# Side-chain replacements in a nanobody against a CheY-subfamily response regulator

The target was a two-component response regulator of the CheY subfamily from Cyanophyceae.

Target sequence: MSHKQILIVDDDDTVRATVEFSLEVTTNWKILTACSGKEGLSLAQSKSPDLIILDVMMPVLDGIEVLQQLRTNISTQKIPVIFLTAKTLTQEQQKLKNLGVQGIISKPFDAINLEKQICLLLDW

Starting nanobody, numbered sequentially rather than by an antibody scheme: EVQLVESGGGLVQPGRSLTLSCAASGFSVSDYGVGWYRQAPGKQRELVAAILLELSNAADSVKGRFTISRDNAKNSIYLQMNSLRPEDTALYYCAALDTSILRFYWGQGTQVTVSS

This is the structural model for those sequences.
Amino acid sequence: MSHKQILIVDDDDTVRATVEFSLEVTTNWKILTACSGKEGLSLAQSKSPDLIILDVMMPVLDGIEVLQQLRTNISTQKIPVIFLTAKTLTQEQQKLKNLGVQGIISKPFDAINLEKQICLLLDW
Amino acid sequence: EVQLVESGGGLVQPGRSLTLSCAASGFSVSDYGVGWYRQAPGKQRELVAAILLELSNAADSVKGRFTISRDNAKNSIYLQMNSLRPEDTALYYCAALDTSILRFYWGQGTQVTVSS
């Protein structure tokens, strides 16, 4: 199994803790966490993760704005992104998919099967 | 009501060992994800070690030194901390994750201080 580095960007402490808990136990992946969009951008540039799990609704710099900045920076523009979002209308999810992400995971998510869901979305 | 009560913290010299205990009530430790987190002053809370189903792991910073275990009969979770270092100084929290509703429960924390 290849070693992956995953960055989770979410201002909700419980969500970050759950993602970290699930993936640390079920994988040999290295989990990085960011509590804001700004911290997420900084870690994406400095650590070059293999995947960014990105919350959509965050204060100050939201997930859509973070994605836009990731795509304009040559060092991060190719990093796969999966949005993490509360269940909303199908139209809202389609708008997110149209932004060029590798997938969407709805909150609340399945902590036991999170690794499997990520691997399915990324063909890992 | 889910409750987690930590004990076993204290002041220890570098290189020594310490065992933290967490008594759980209101759920079975075999049914939840269970783990230990720590928070040093001015830092974010970080995962130290966890058990989910039959799998367990520890964070890279403590791997080989800390071991998590659980005792289903006593409904308790333990953290064996060996070769303690000053950077291990933190408030240690027992945590339980109800994976069916994605909810964390936290204990009050027990202080571990590693200094000469």
């Amino acid at each position: 199994m290849s070693h992956k580095q995953i960055l989770i960007v979410d201002d909700d402490d419980t969500v970050r803790a759950t993602v970290e808990f699930s993936l640390e136990v079920t994988t040999n992946w290295k989990i990085l966490t960011a509590c804001s969009g700004k911290e997420g951008l900084s870690l994406a540039q400095s650590k070059s993760p293999d995947l960014i799990i990105l919350d959509v609704m965050m204060p100050v710099l939201d997930g859509i704005e973070v994605l836009q900045q990731l795509r304009t920076n040559i060092s991060t523009q190719k990093i796969p992104v999966i949005f993490l979002t509360a269940k909303t209308l199908t139209q809202e999810q389609q708008k997110l998919k149209n932004l060029g992400v590798q997938g969407i995971i709805s909150k609340p998510f399945d902590a036991i099967n999170l690794e499997k869901q990520i691997c399915l979305l990324l063909d890992w | 009501e889910v409750q987690l009560v930590e004990s076993g913290g204290g002041l220890v010299q570098p290189g020594r060992s310490l065992t933290l205990s967490c008594a759980a009530s209101g759920f079975s430790v075999s049914d939840y994800g269970v783990g230990w987190y720590r928070q040093a002053p001015g830092k974010q809370r970080e995962l130290v070690a966890a058990i989910l189903l039959e799998l367990s792991n520890a964070a890279d910073s403590v791997k080989g030194r800390f071991t998590i275990s659980r005792d289903n009969a006593k409904n308790s979770i333990y953290l064996q901390m060996n070769s303690l270092r000053p950077e291990d100084t933190a408030l240690y929290y027992c945590a339980a994750l109800d994976t069916s509703i994605l909810r964390f429960y936290w204990g009050q924390g027990t202080q571990v201080t590693v200094s000469s």

All structures and binding effects described here were predicted by computation, and none was measured.

## Round 1: L52D and T99I

The replacements L52D in CDR2 and T99I in CDR3 sent predicted binding sharply down from the starting design. Binder L52 had rested against target F21 and V25, and binder T99 against target I112, but the variant could not be placed reliably. Burying a charged aspartate among hydrophobic side chains was a plausible cause, although neither replacement was tested alone. The starting design remained the incumbent, the best design so far.

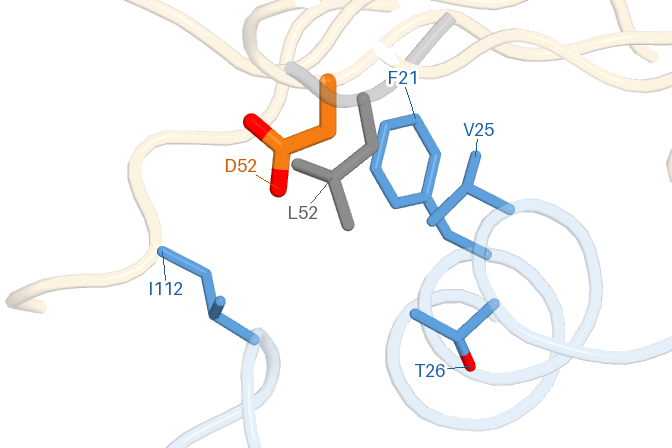
L52D near target F21, V25, T26 and I112, with the old side chain gray, the new one orange and target residues blue. Throughout, dashed lines are the polar contacts of just the one model drawn; the text goes by what most predictions agree on, which may be fewer bonds.

## Round 2: L55Y

Computed against the incumbent, L55Y in CDR2 was positive for binding. Leucine had touched only target T26, whereas tyrosine reached V25 as well. Binder N57 also gained contact with target V25, while framework L47 lost target E20. The broad ring probably covered this stretch of target helix more fully. L55Y was carried forward.

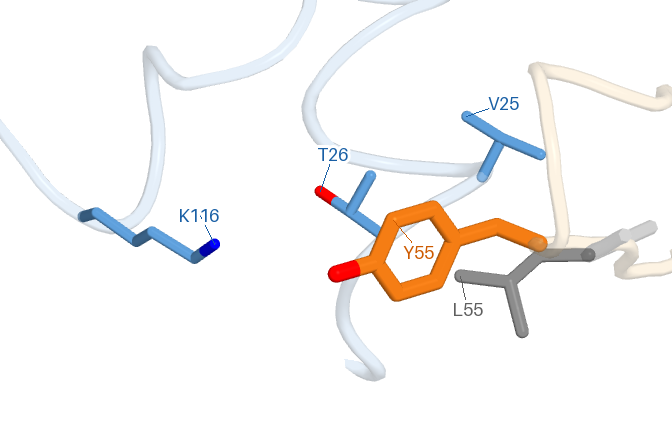
L55Y with target V25, T26 and K116.

## Round 3: Y55R

The Y55R variant was predicted to bind about as strongly as the incumbent. Arginine gave up target V25 but kept T26, hydrogen-bonded to its backbone and formed a salt bridge with target E115. These polar gains, which carry a cost in shedding water, apparently just balanced the lost nonpolar contact. Y55 stayed.

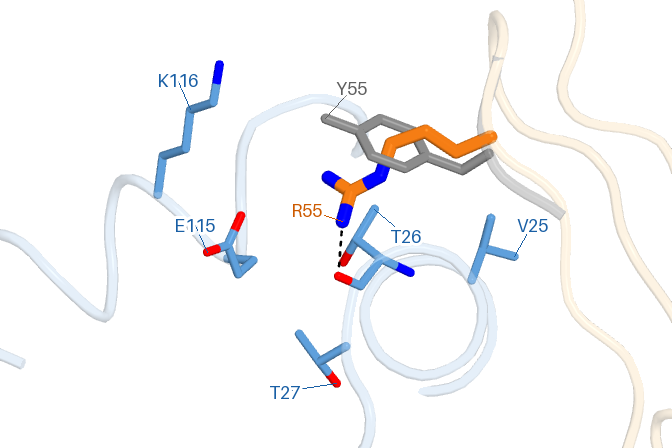
Y55R with target V25, T26, T27, E115 and K116.

## Round 4: L53Y

For modelled binding to the target, L53Y in CDR2 was detrimental. Both the incumbent's leucine and the new tyrosine lay against target I112, but binder T99 lost its own contact with that residue. The rigid ring may have crowded a shared surface without finding a new partner. The incumbent was unchanged.

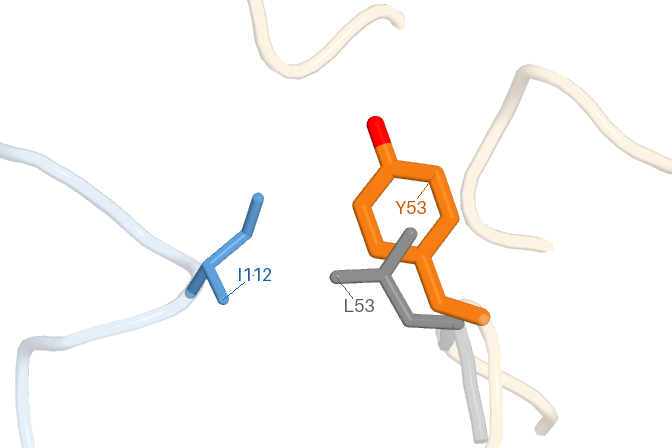
L53Y beside target I112.

## Round 5: L52F

With L52F in CDR2, predicted binding went down. Phenylalanine met target F21, V25 and I112, just as leucine did in the incumbent, while binder T99 again lost target I112. Hydrophobic character alone was therefore insufficient, and leucine's smaller, branched shape seemed to suit the space better. L52 was retained.

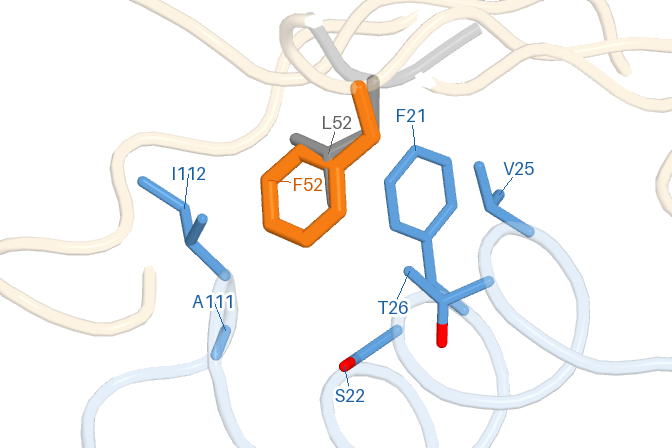
L52F among target residues including F21, V25 and I112.

## Round 6: N57W and T99F

Compared with the incumbent, N57W in CDR2 with T99F in CDR3 gave a negative computed outcome for binding. Binder N57 had hydrogen-bonded to the backbone of target E24 and T27 and touched V25. Tryptophan kept the E24 bond and lay against E24 and V25, but lost the T27 bond. Phenylalanine at 99 preserved the contact with target I112.

Elsewhere, binder L47 lost target E24 and binder L52 lost target I112. The added bulk may have displaced these neighbours, though neither ring could be blamed individually. Both replacements were discarded.

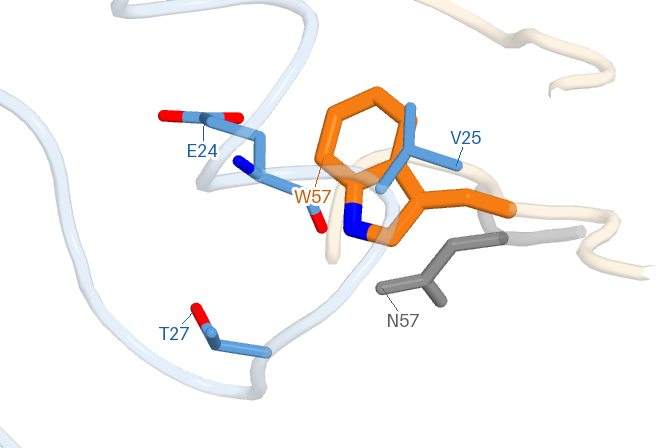
N57W with target E24, V25 and T27.

## Round 7: F104W

The F104W variant, altered in CDR3, was expected to bind more strongly than the incumbent. Phenylalanine had leaned on target A17, T18 and F21. Tryptophan stayed against A17 and F21 and formed a hydrogen bond to T18, although binder L97 lost its contact with that threonine. An indole offers both an aromatic face and an NH donor, which probably suited a hydrophobic patch bordered by a hydroxyl group. F104W joined L55Y in the incumbent.

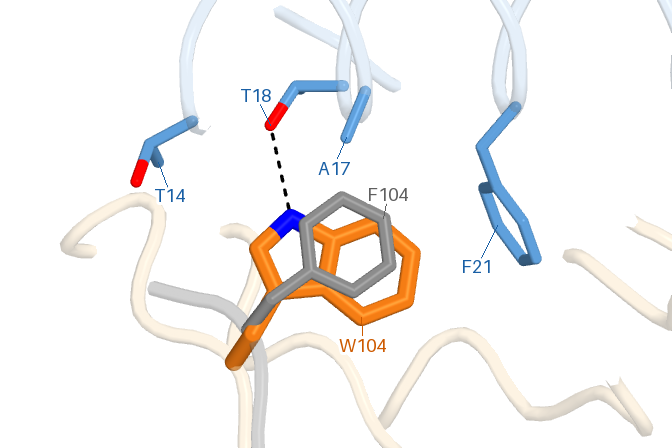
F104W with target T14, A17, T18 and F21.

## Round 8: N57D

For predicted binding, N57D in CDR2 was harmful. Asparagine's hydrogen bonds to the backbone of target E24 and T27 disappeared, and aspartate only grazed those residues and V25. The two side chains are similar in shape, but aspartate cannot donate to backbone carbonyls, and its negative charge may have been repelled by target E24. N57 was kept.

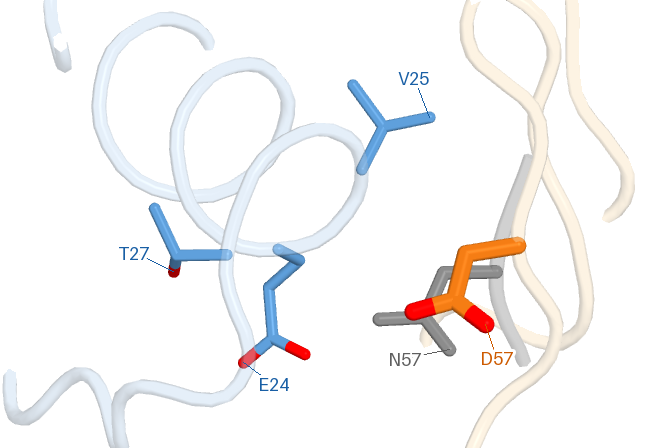
N57D with target E24, V25 and T27.

## Round 9: V34Y

After V34Y in CDR1, predicted binding stayed roughly where it was. Valine had made only marginal contact with target F21, and tyrosine did no more. The extra bulk apparently added nothing to the interface, and the incumbent kept V34.

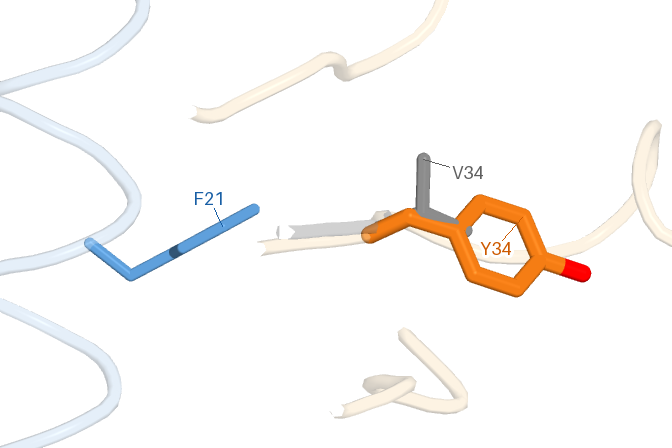
V34Y with target F21.

## Round 10: A50V and L97H

Set against the incumbent, A50V in CDR2 with L97H in CDR3 was computed to be strongly negative for binding. Binder A50 had sat against target F21 and V25, and binder L97 against target F21. The variant had no dependable bound arrangement. Valine may have overfilled a tight space, or polar histidine may have spoiled the hydrophobic surroundings of F21, but the pairing left this unresolved. Neither was adopted.

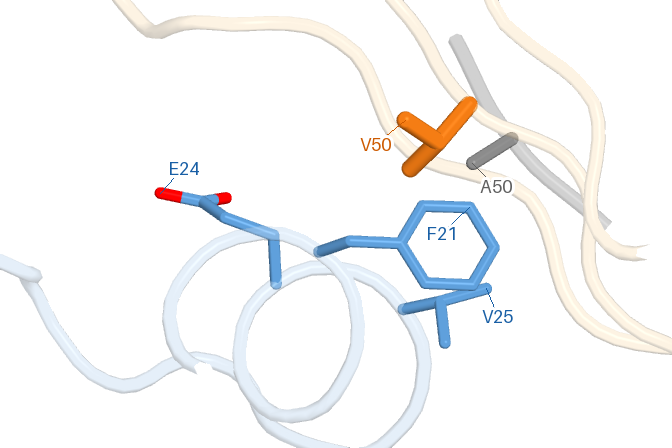
A50V with target F21, E24 and V25.

## Round 11: G33W and V34M

The CDR1 variant carrying G33W and V34M was predicted to bind far less strongly than the incumbent. Both original residues had merely brushed target F21, and the variant's position on the target was uncertain, so direct contacts did not explain the loss. Glycine may have supplied clearance or a backbone shape that tryptophan could not, though methionine might also have contributed. The incumbent stood.

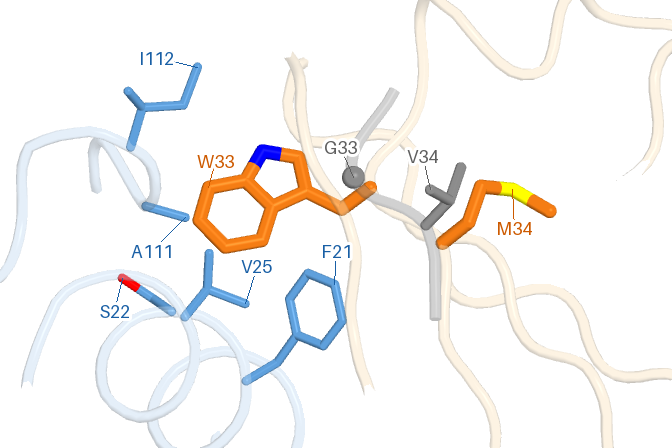
G33W and V34M with target F21, S22, V25, A111 and I112.

## Round 12: N57Y

For modelled binding, N57Y in CDR2 was essentially neutral. Tyrosine lost the backbone hydrogen bonds to target E24 and T27 and lay across E24 and V25. Binder L47 also lost target E24, and binder A50 and L52 lost target V25. The ring's own contacts may have compensated. The hydrogen bonds were thus replaceable, which suggested that aspartate had suffered from its charge or from offering nothing in exchange. N57 remained.

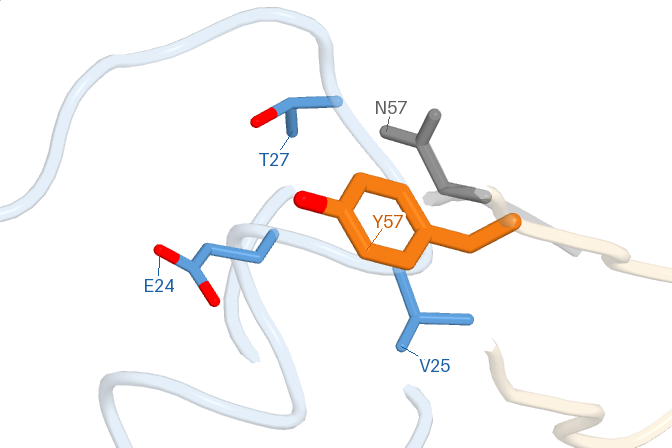
N57Y with target E24, V25 and T27.

## Round 13: G33T and A50D

With G33T in CDR1 and A50D in CDR2, predicted binding fell steeply. Binder G33 had scarcely reached target F21, while binder A50 had nestled against target F21 and V25. No reliable complex emerged for the variant. As in round 1, a carboxylate facing this hydrophobic patch was a likely liability, but its effect could not be separated from the loss of glycine. The pair was dropped.

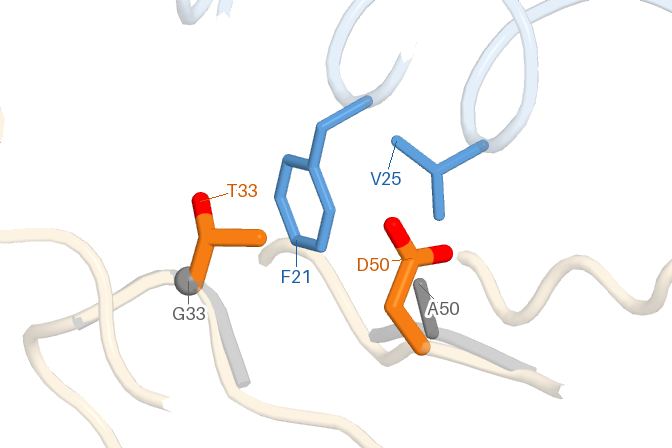
A50D and G33T, laid onto the earlier design's pose, with target F21 and V25.

## Round 14: G33N and V34E

Relative to the incumbent, the computed outcome of G33N with V34E in CDR1 was strongly negative for binding. The variant found no convincing placement, and the faint original contacts with target F21 offered little explanation. Glutamate might have disturbed the nanobody's own packing. Every variant lacking G33 had also fared badly, although each carried a second replacement. G33 and V34 were retained.

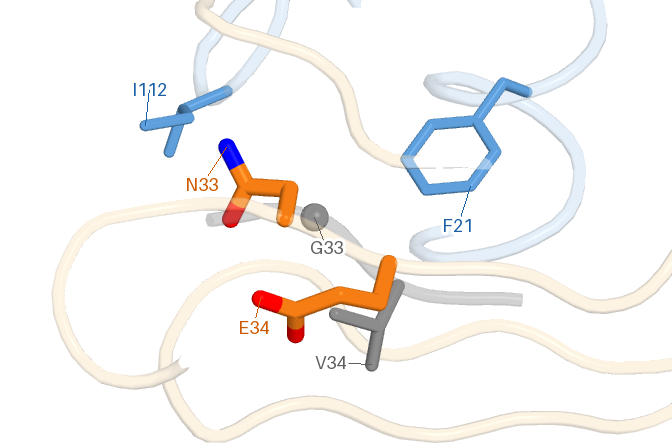
G33N and V34E with target F21 and I112.

## Round 15: L53M and L102N

The variant combining L53M in CDR2 and L102N in CDR3 was predicted to bind more strongly than the incumbent. Methionine kept leucine's contact with target I112, perhaps because a flexible chain fitted more easily than the earlier tyrosine. At 102, leucine had rested on target P108 and F109, whereas asparagine touched target T18 and hydrogen-bonded to the F109 backbone. Binder L97 also regained target T18.

The new hydrogen bond was an attractive explanation, but neither replacement was tested alone. Both entered the incumbent.

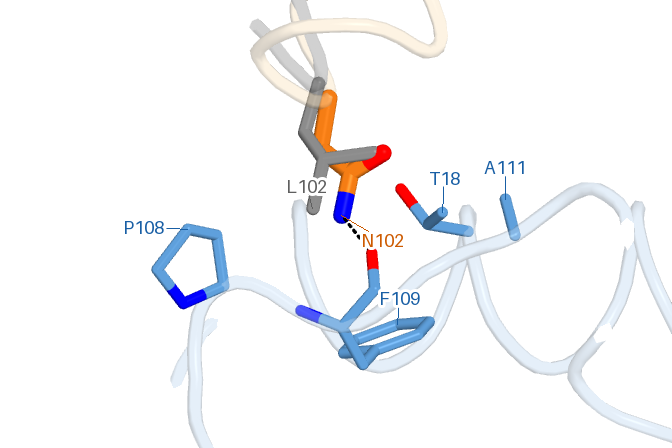
L102N with target T18, P108, F109 and A111.

## Round 16: W104P

For predicted binding, W104P in CDR3 was severely detrimental. Tryptophan had covered target A17, T18 and F21 and hydrogen-bonded to T18, while proline touched only target T14. New contacts from binder Y37 to target F21 and binder W106 to target A17 did not make up the difference. Losing the indole probably mattered most, and proline may also have distorted the backbone. W104 stayed.

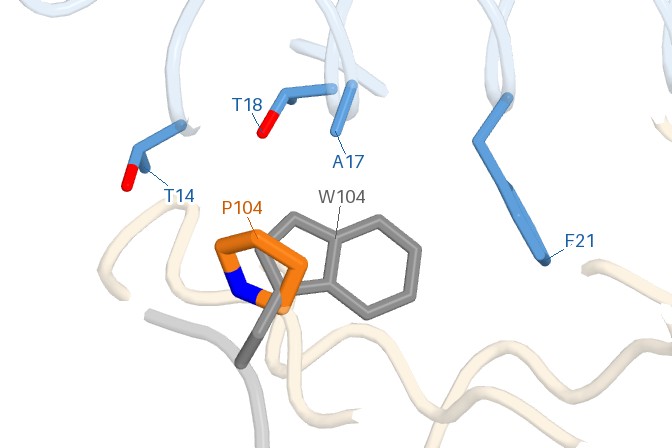
W104P with target T14, A17, T18 and F21.

## The final design: L53M, L55Y, L102N and F104W

The incumbent from round 15 was the best design overall. It was predicted to bind far better than the starting nanobody, and its interface was modelled with confidence.

Final sequence: EVQLVESGGGLVQPGRSLTLSCAASGFSVSDYGVGWYRQAPGKQRELVAAILMEYSNAADSVKGRFTISRDNAKNSIYLQMNSLRPEDTALYYCAALDTSINRWYWGQGTQVTVSS

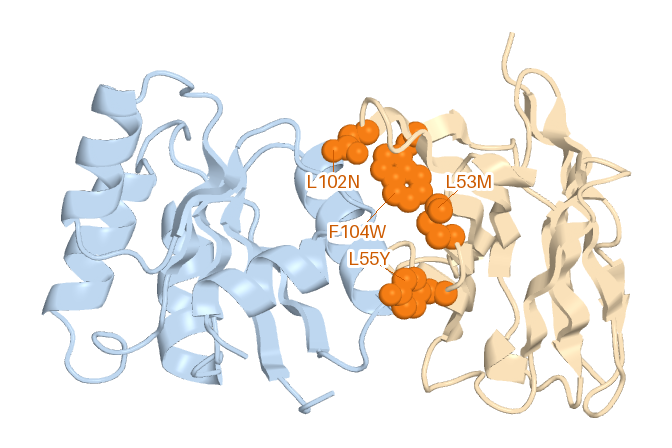
The whole final complex, with the target pale blue, the binder pale orange and side chains that differ from the start as orange spheres.

## What the target wanted from a binder

The predictions favored a close hydrophobic fit around target F21, V25 and I112. Binder L47, A50, L52, L97 and W104 surrounded F21, while binder L52, M53 and T99 shared I112. Small or aliphatic side chains appeared to suit binder positions 50, 52 and 97, and a flexible nonpolar one suited 53.

Around that core, the predictions favored side chains with broad surfaces or hydrogen-bonding groups. Tryptophan was preferred at 104, where it bonded to target T18, and tyrosine or arginine at 55. Asparagine reached the target backbone from 57, where tyrosine served about equally, and from 102, where it was favored in combination with M53.

The predictions argued against phenylalanine at 52, tyrosine at 53, aspartate at 57 and proline at 104. Less certainly, because the evidence came from paired replacements, they also discouraged large rings at both 57 and 99, added bulk at 50, charged or polar groups at 50, 52 or 97, and giving up the glycine at 33.